Engineer: The target is the FxLYD domain-containing protein from Bordetella pertussis: MTGSLSNQGAKRIGRAWVVFALYDSQGREIGRVKEQSIGPIAPGEIWQIRSTTPQPFERFSAIEIKAE

The starting antibody Fv, numbered sequentially along each chain, is: VH: EVQLVESGGGLIQPGGSLRLSCSASEFTISDNIMTWVRQAPGKGLEWVSIILFGLSPHYADSVKGRFSISRDDSRNTLYLQMNSLRAEDTAVYYCARQSFYFVDGELVSKIDIWGQGTMVTVSS VL: QSALTQPPSASGSPGQSVTISCTGTRSDMGRYDYVSWYQQHPGKAPKLIISEDSKRPSGVPARFSGSKSGNRASLTVSGLQTEDEADYYCSSRGPQPLRTVFGTGTKVTVL

Predicted structure:
């Protein structure tokens, strides 16, 4: 699970995070993975989101994307 | 010029299936977040589906379990597989490019490139 | 699926201003949610005219302006011209981060 989000505002982001929900083949939620930025994200910078999990899953969805 | 062109619409009976295609020029679909939006005749815009981060699609409740969004990176083409079609699925279907980013700590999205749409009519 | 509430129509004479409201609930459009606006001429695809509440993409005339306060956004078309006759839709993210919610749409007529 990878992606990126840029900071296109004028203010530094102290941290950002995303929560992925993991689902089995029957659509049941079987786990969650939270990924957080290592440090601040300056204006114009890109947060590279890289998520790996050993838990097998059929599908995933982003259920929370936030910054502060 | 940057363009999206939809195809595959047509007349189908209820319960039938169609696959819509969307070809992109001058940008790469796999590098972008792609969405489908539909519009019933004389009605407003309705979000249908989005694909991002590879194979992690989201769907509107009205189509979940019946529609499937996918892409073929080798053909630079987005698809919408529509199964178990109903009369209420009658609409022009737009392929679109969507972007997400942060502005002042809030997640923003916008849909900046739209195709011209392909008409799907579901009728007995 | 929820929709943002817009007036069904608005009208003005050439040169006047028209303001379109877009109202959501806190779950559909809150104090911190950014709003986009789309213009759609008959038989054509929608076109982005405002993002981030008030930002105009390149090529959009300055007579289009947007604002937002709380759960209410507004699009103003000043110096109304005949080509501004179109349907207008607001949009924001839905309760979940990757869902999109559109407004009910407003038909603007130039008298």
């Amino acid at each position: 699970m990878t992606g990126s989000l840029s900071n296109q505002g004028a203010k530094r982001i102290g941290r950002a995070w995303v929560v992925f929900a993991l689902y089995d083949s029957q659509g049941r939620e079987i786990g969650r993975v939270k990924e957080q930025s290592i440090g601040p994200i300056a204006p114009g910078e890109i947060w590279q989101i890289r998520s790996t999990t050993p838990q097998p899953f059929e599908r995933f969805s982003a259920i929370e994307i936030k910054a502060e | 010029e940057v363009q999206l062109v939809e195809s595959g619409g047509g007349l189908i009976q209820p319960g039938g299936s169609l696959r819509l295609s969307c070809s992109a020029s001058e940008f790469t679909i796999s590098d972008n977040i792609m969405t489908w939006v539909r519009q019933a005749p004389g009605k407003g815009l309705e979000w249908v589906s989005i694909i991002l981060f590879g194979l992690s699609p989201h769907y509107a409740d009205s189509v979940k379990g019946r529609f499937s969004i996918s892409r073929d990176d080798s053909r630079n083409t987005l698809y919408l597989q529509m199964n178990s079609l109903r009369a209420e699925d009658t609409a022009v279907y737009y392929c679109a490019r969507q972007s997400f980013y942060f502005v002042d700590g809030e997640l923003v999205s916008k849909i900046d490139i739209w195709g011209q749409g392909t008409m799907v009519t579901v009728s007995s | 699926q929820s929709a943002l509430t817009q007036p069904p129509s608005a009208s003005g004479s050439p040169g006047q201003s028209v303001t379109i409201s877009c109202t959501g609930t806190r779950s559909d459009m809150g104090r911190y949610d950014y709003v986009s606006w789309y213009q759609q001429h008959p038989g054509k695809a929608p076109k982005l005219i405002i993002s981030e509440d008030s930002k105009r993409p390149s090529g959009v005339p300055a007579r289009f302006s947007g604002s937002k306060s709380g759960n209410r956004a507004s699009l103003t078309v000043s110096g109304l011209q005949t080509e501004d006759e179109a349907d207008y839709y607001c949009s924001s993210r839905g309760p979940q981060p990757l869902r999109t919610v559109f407004g009910t749409g407003t038909k603007v007529t130039v008298l």

Analyst: Every structure and outcome here comes from a computational prediction, and none is measured.

Engineer: Does HC F102L improve predicted binding, or is it a liability?

Analyst: It's predicted to be a major liability. HC F102, in CDR-H3, nestles among target L5, I13, A16, I65, K66 and A67, while its backbone hydrogen-bonds to the backbone of S6, Q8 and G9. Leucine leaves the complex with no reliable placement. It is still hydrophobic, but probably cannot fill the space as the flat ring does.

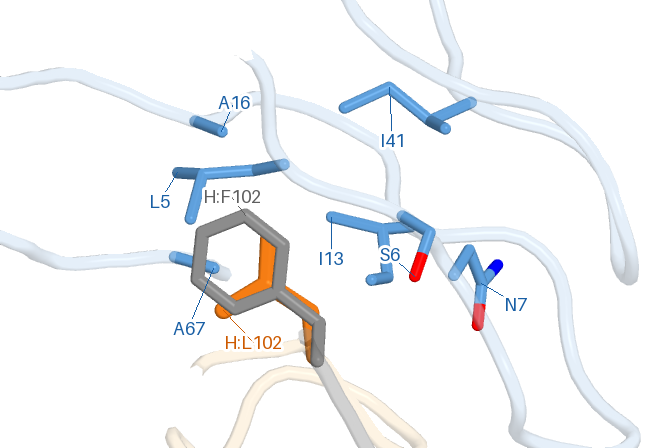
HC F102L, with the old side chain gray, the new one orange, and target residues including L5, I13, A16 and A67 blue. The close-ups each come from a single predicted structure, whose polar contacts are dashed; a bond that most other predictions lack is treated as absent in the text.

Engineer: Is HC Y101R tolerated without loss of predicted affinity?

Analyst: No, predicted affinity falls sharply. HC Y101, also in CDR-H3, rests against target Q8, and with arginine the binding arrangement becomes uncertain. A flexible, charged side chain may be a poor substitute for a broad ring against that glutamine.

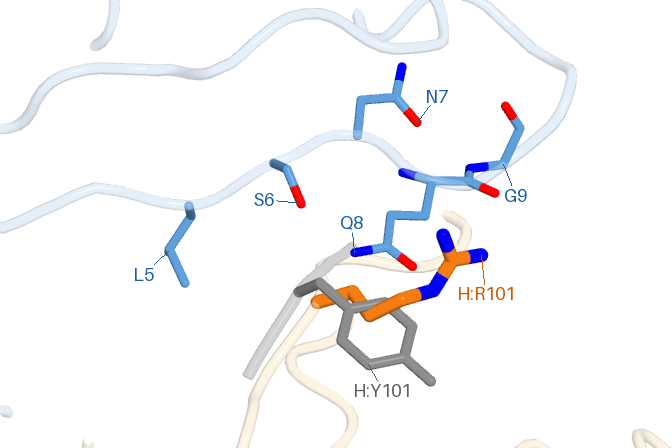
HC Y101R overlaid on the earlier design's pose, near target S6, N7 and Q8.

Engineer: Would HC S56R be a gain or a loss for binding?

Analyst: A large predicted loss. HC S56, in CDR-H2, touches target F60 and hydrogen-bonds to its backbone. The arginine design has no dependable pose. A short side chain seems suited to approaching this strand so closely.

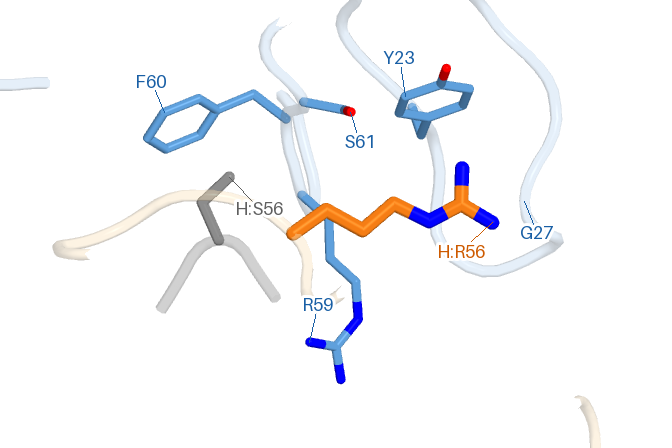
HC S56R with target R59, F60 and S61.

Engineer: Does HC L55T help or hurt?

Analyst: It improves predicted binding, so it enters the working design. The CDR-H2 leucine has no consistent target contact, and threonine only grazes target F60. However, nearby HC F53 picks up target I49 and A62. The smaller, more polar residue may help indirectly, by letting the loop settle differently.

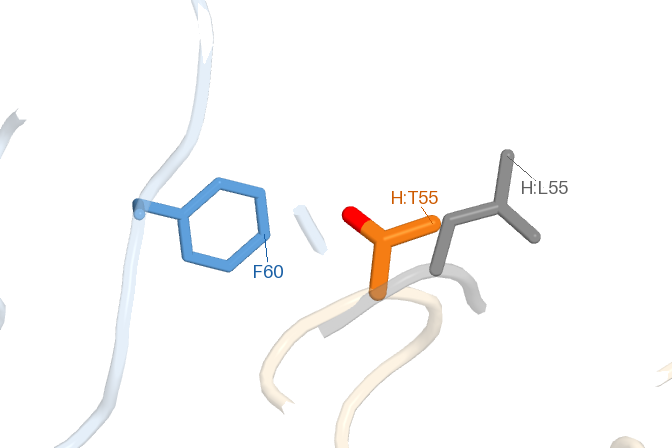
HC L55T beside target F60.

Engineer: Can the working design take HC L107S and keep its affinity?

Analyst: No, much of the predicted affinity is lost. HC L107, in CDR-H3, lies against target I65, which HC F102, LC P97 and LC L98 also touch. With serine, no convincing complex emerges. Shortening this side chain probably opens a gap in that hydrophobic cluster.

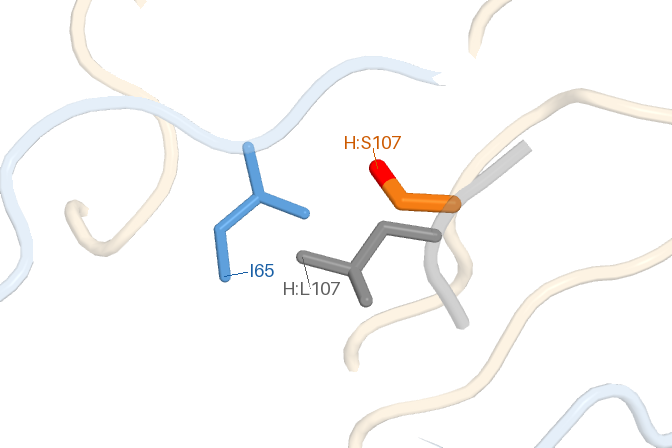
HC L107S beside target I65.

Engineer: Is HC F102Y a gain or a loss?

Analyst: A heavy loss, as modelled. Tyrosine keeps the ring and adds only a hydroxyl, yet the pose becomes unreliable. The largely nonpolar space around target L5, I13 and A16 may offer that hydroxyl neither room nor a hydrogen-bond partner.

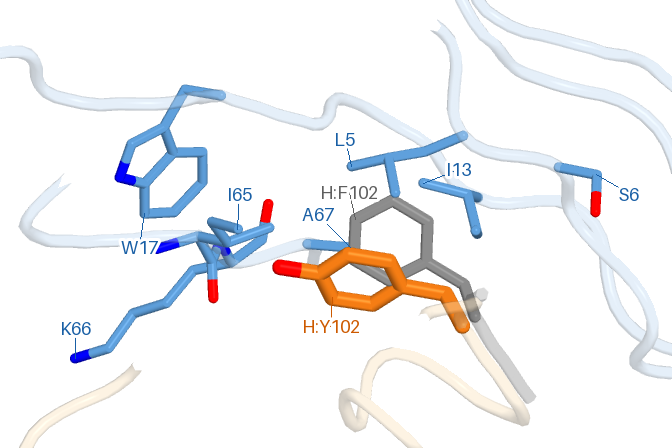
HC F102Y overlaid on the earlier design's pose, among target L5, I13, I65 and A67.

Engineer: Is HC T55V an improvement or a liability?

Analyst: A predicted liability. Valine makes fuller contact with target F60, and HC F53 gains target T2. But HC F53 loses I49 and A62, and HC D104 stops resting against target K11. Valine and threonine have similar shapes, so the hydroxyl seems useful here, though it shows no hydrogen bond to the target.

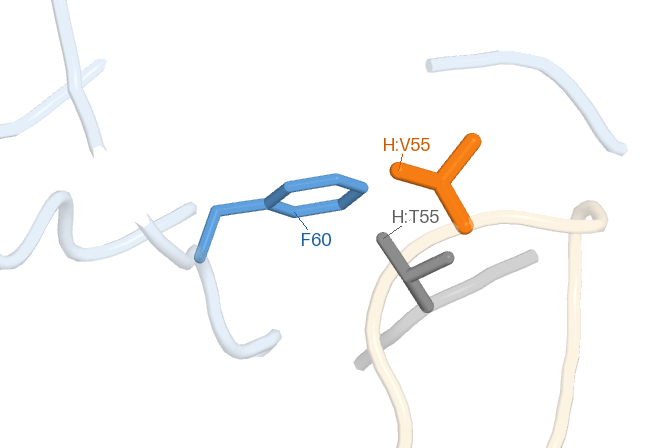
HC T55V beside target F60.

Engineer: Is HC F102D tolerated?

Analyst: No, computed affinity drops steeply, and the antibody has no trustworthy position on the target. Aspartate removes the ring and would put a charge against target L5, I13 and I65, where shedding its water is likely to be costly.

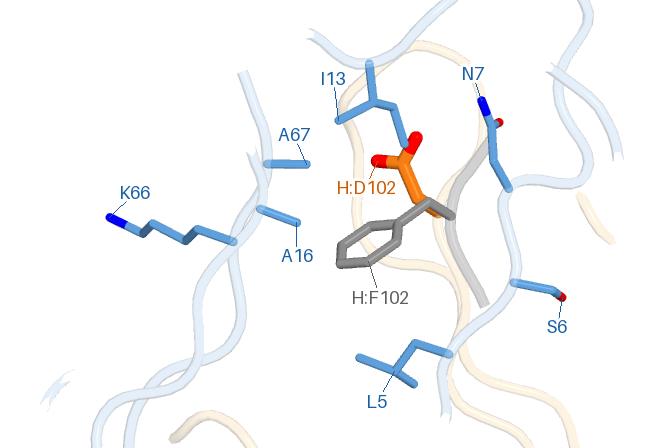
HC F102D overlaid on the earlier design's pose, among target L5, I13, A16 and A67.

Engineer: Would binding gain or lose from HC S56N?

Analyst: It's predicted to lose. In the working design, serine touches target S61 and hydrogen-bonds to the F60 backbone. Asparagine touches both residues but bonds to the S61 backbone instead, while HC F53 gains target T2. The new bond apparently doesn't make up for the original one or for the extra bulk.

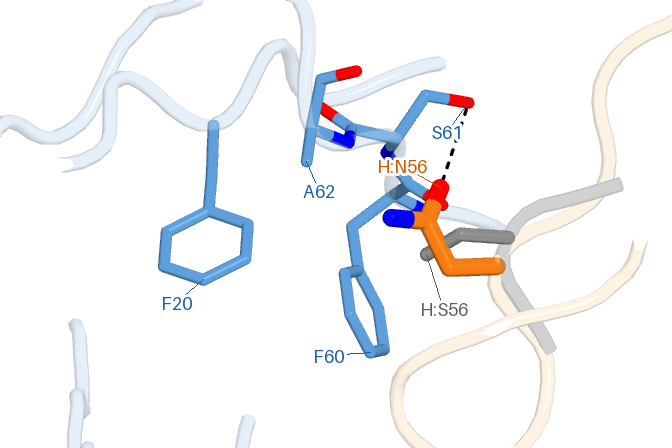
HC S56N with target F60, S61 and A62.

Engineer: Does HC G105P help binding, or set it back?

Analyst: It greatly improves predicted binding and joins HC L55T in the working design. The CDR-H3 glycine only brushes target I13 and A67, whereas proline sits against A67 and E68. HC D104 also gains contact with target G9, and HC F53 with T2. Proline adds nonpolar surface and restricts the backbone, which may hold the loop in a shape that fits.

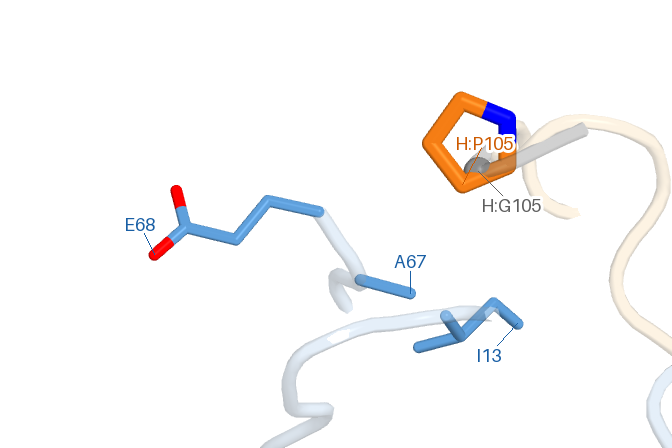
HC G105P with target I13, A67 and E68.

Engineer: Does affinity survive HC D104T?

Analyst: No, the predicted loss is severe. HC D104 lies against G9 and K11 in a target loop and hydrogen-bonds to the backbone of A10 and K11. With threonine, the docking becomes doubtful. A carboxylate can accept hydrogen bonds from neighboring backbone amides, an arrangement threonine's hydroxyl probably cannot reproduce.

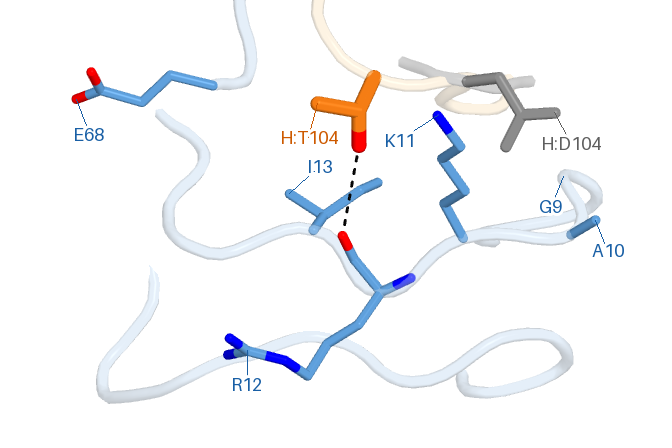
HC D104T with target G9, A10 and K11.

Engineer: Would HC Y101S be a gain or a loss?

Analyst: A large loss in predicted binding, with no well-defined pose. Serine offers a hydroxyl but lacks the ring that meets target Q8, so it probably cannot cover the same surface.

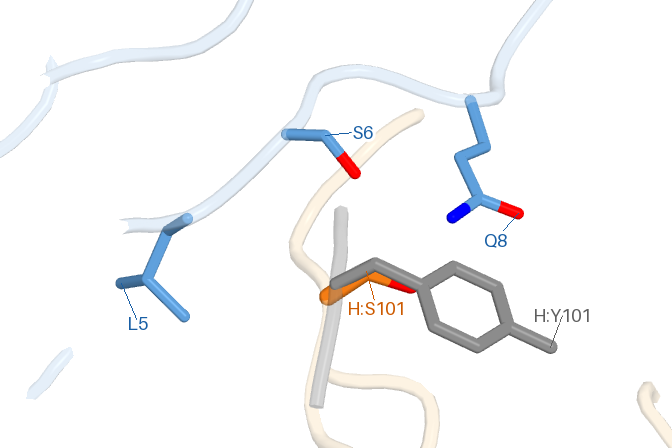
HC Y101S overlaid on the earlier design's pose, near target L5, S6 and Q8.

Engineer: Is HC L107W an asset or a liability?

Analyst: A serious predicted liability, leaving the binding mode unresolved. Tryptophan could offer target I65 more hydrophobic surface than leucine does, but it may crowd the cluster. Since serine also fares badly, this position seems to need the right size as well as nonpolar character.

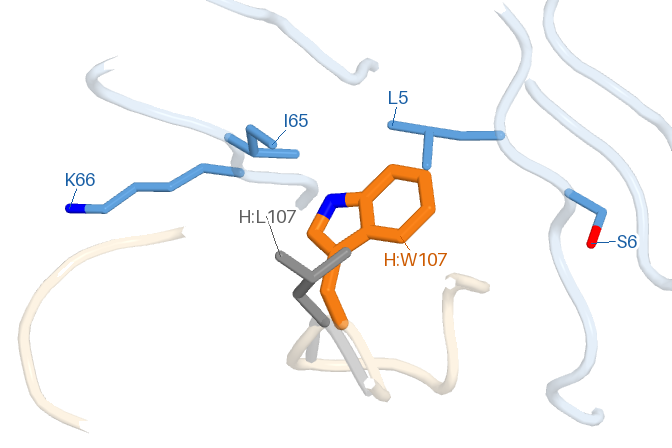
HC L107W overlaid on the earlier design's pose, near target I65 and K66.

Engineer: Is HC H58E tolerated without loss of affinity?

Analyst: Yes, and predicted affinity even improves, so the working design takes it on. The CDR-H2 histidine touches target S61 and hydrogen-bonds to the A62 backbone. Glutamate bonds to S61 instead, and HC T55 settles against target F60, while HC F53 loses target T2, G3 and I49. A carboxylate is a good partner for serine, but these exchanges don't fully explain the gain.

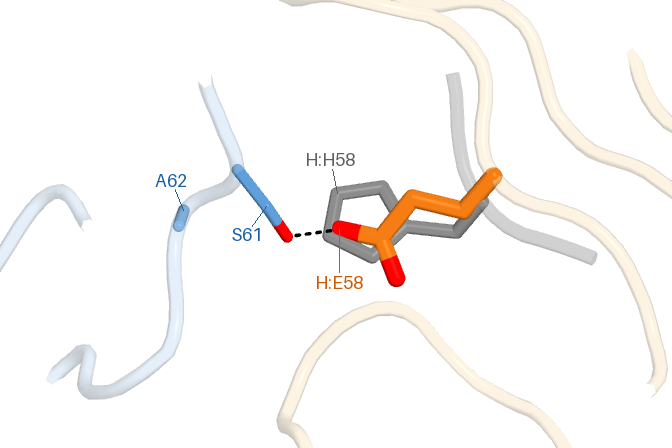
HC H58E with target S61 and A62.

Engineer: Does HC Y101T come out as a gain or a loss?

Analyst: A steep predicted loss, with no secure placement on the target. Threonine's branch apparently cannot replace the ring against target Q8. Taken with arginine and serine, this suggests the ring matters, perhaps also by supporting the loop beside HC F102.

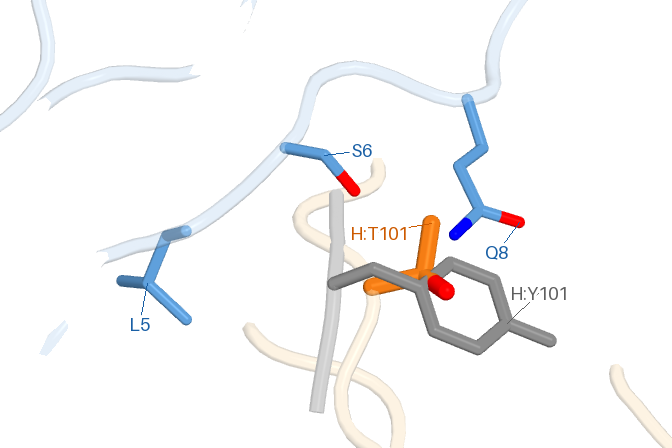
HC Y101T overlaid on the earlier design's pose, near target L5, S6 and Q8.

Engineer: Does HC S56L improve binding, or is it a liability?

Analyst: It's a predicted liability. Leucine still touches target F60 but has no hydroxyl to bond with its backbone. HC T55 also loses F60, although HC F53 regains target G3. As with arginine and asparagine, a larger side chain seems unable to match serine's close polar fit.

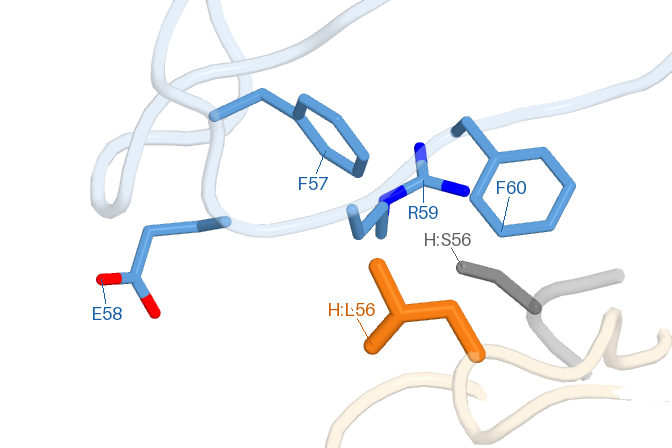
HC S56L with target E58, R59 and F60.

Engineer: Which design is best overall?

Analyst: The one carrying HC L55T, H58E and G105P. It has a confidently modelled interface and is predicted to bind far better than the start. Its sequence is: VH: EVQLVESGGGLIQPGGSLRLSCSASEFTISDNIMTWVRQAPGKGLEWVSIILFGTSPEYADSVKGRFSISRDDSRNTLYLQMNSLRAEDTAVYYCARQSFYFVDPELVSKIDIWGQGTMVTVSS VL: QSALTQPPSASGSPGQSVTISCTGTRSDMGRYDYVSWYQQHPGKAPKLIISEDSKRPSGVPARFSGSKSGNRASLTVSGLQTEDEADYYCSSRGPQPLRTVFGTGTKVTVL

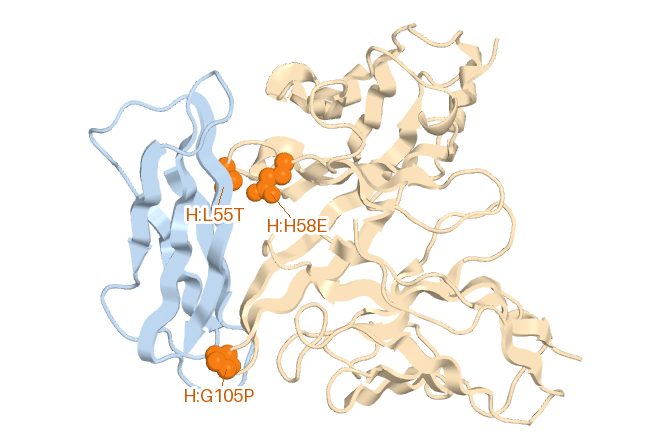
The whole final complex, with the target pale blue, the binder pale orange and side chains that differ from the start as orange spheres.

Engineer: What does this target want from a binder?

Analyst: The predictions favor a closely fitted CDR-H3. That means phenylalanine at HC 102 among target L5, I13, A16 and I65, tyrosine at HC 101 against Q8, and aspartate at HC 104 bonding to the A10 and K11 backbone. Proline suits HC 105 beside A67 and E68. A medium-sized hydrophobe, leucine, suits HC 107 against I65, which the unmutated LC P97 and L98 also cover.

In CDR-H2, they favor polar side chains along target F60 and S61: threonine at HC 55, serine at HC 56 and glutamate at HC 58. They argue against leucine or valine at HC 55, extra bulk at HC 56, and a much smaller or larger residue at HC 107. They also disfavor giving up the ring at HC 101 or the carboxylate at HC 104, and replacing HC F102, even with tyrosine.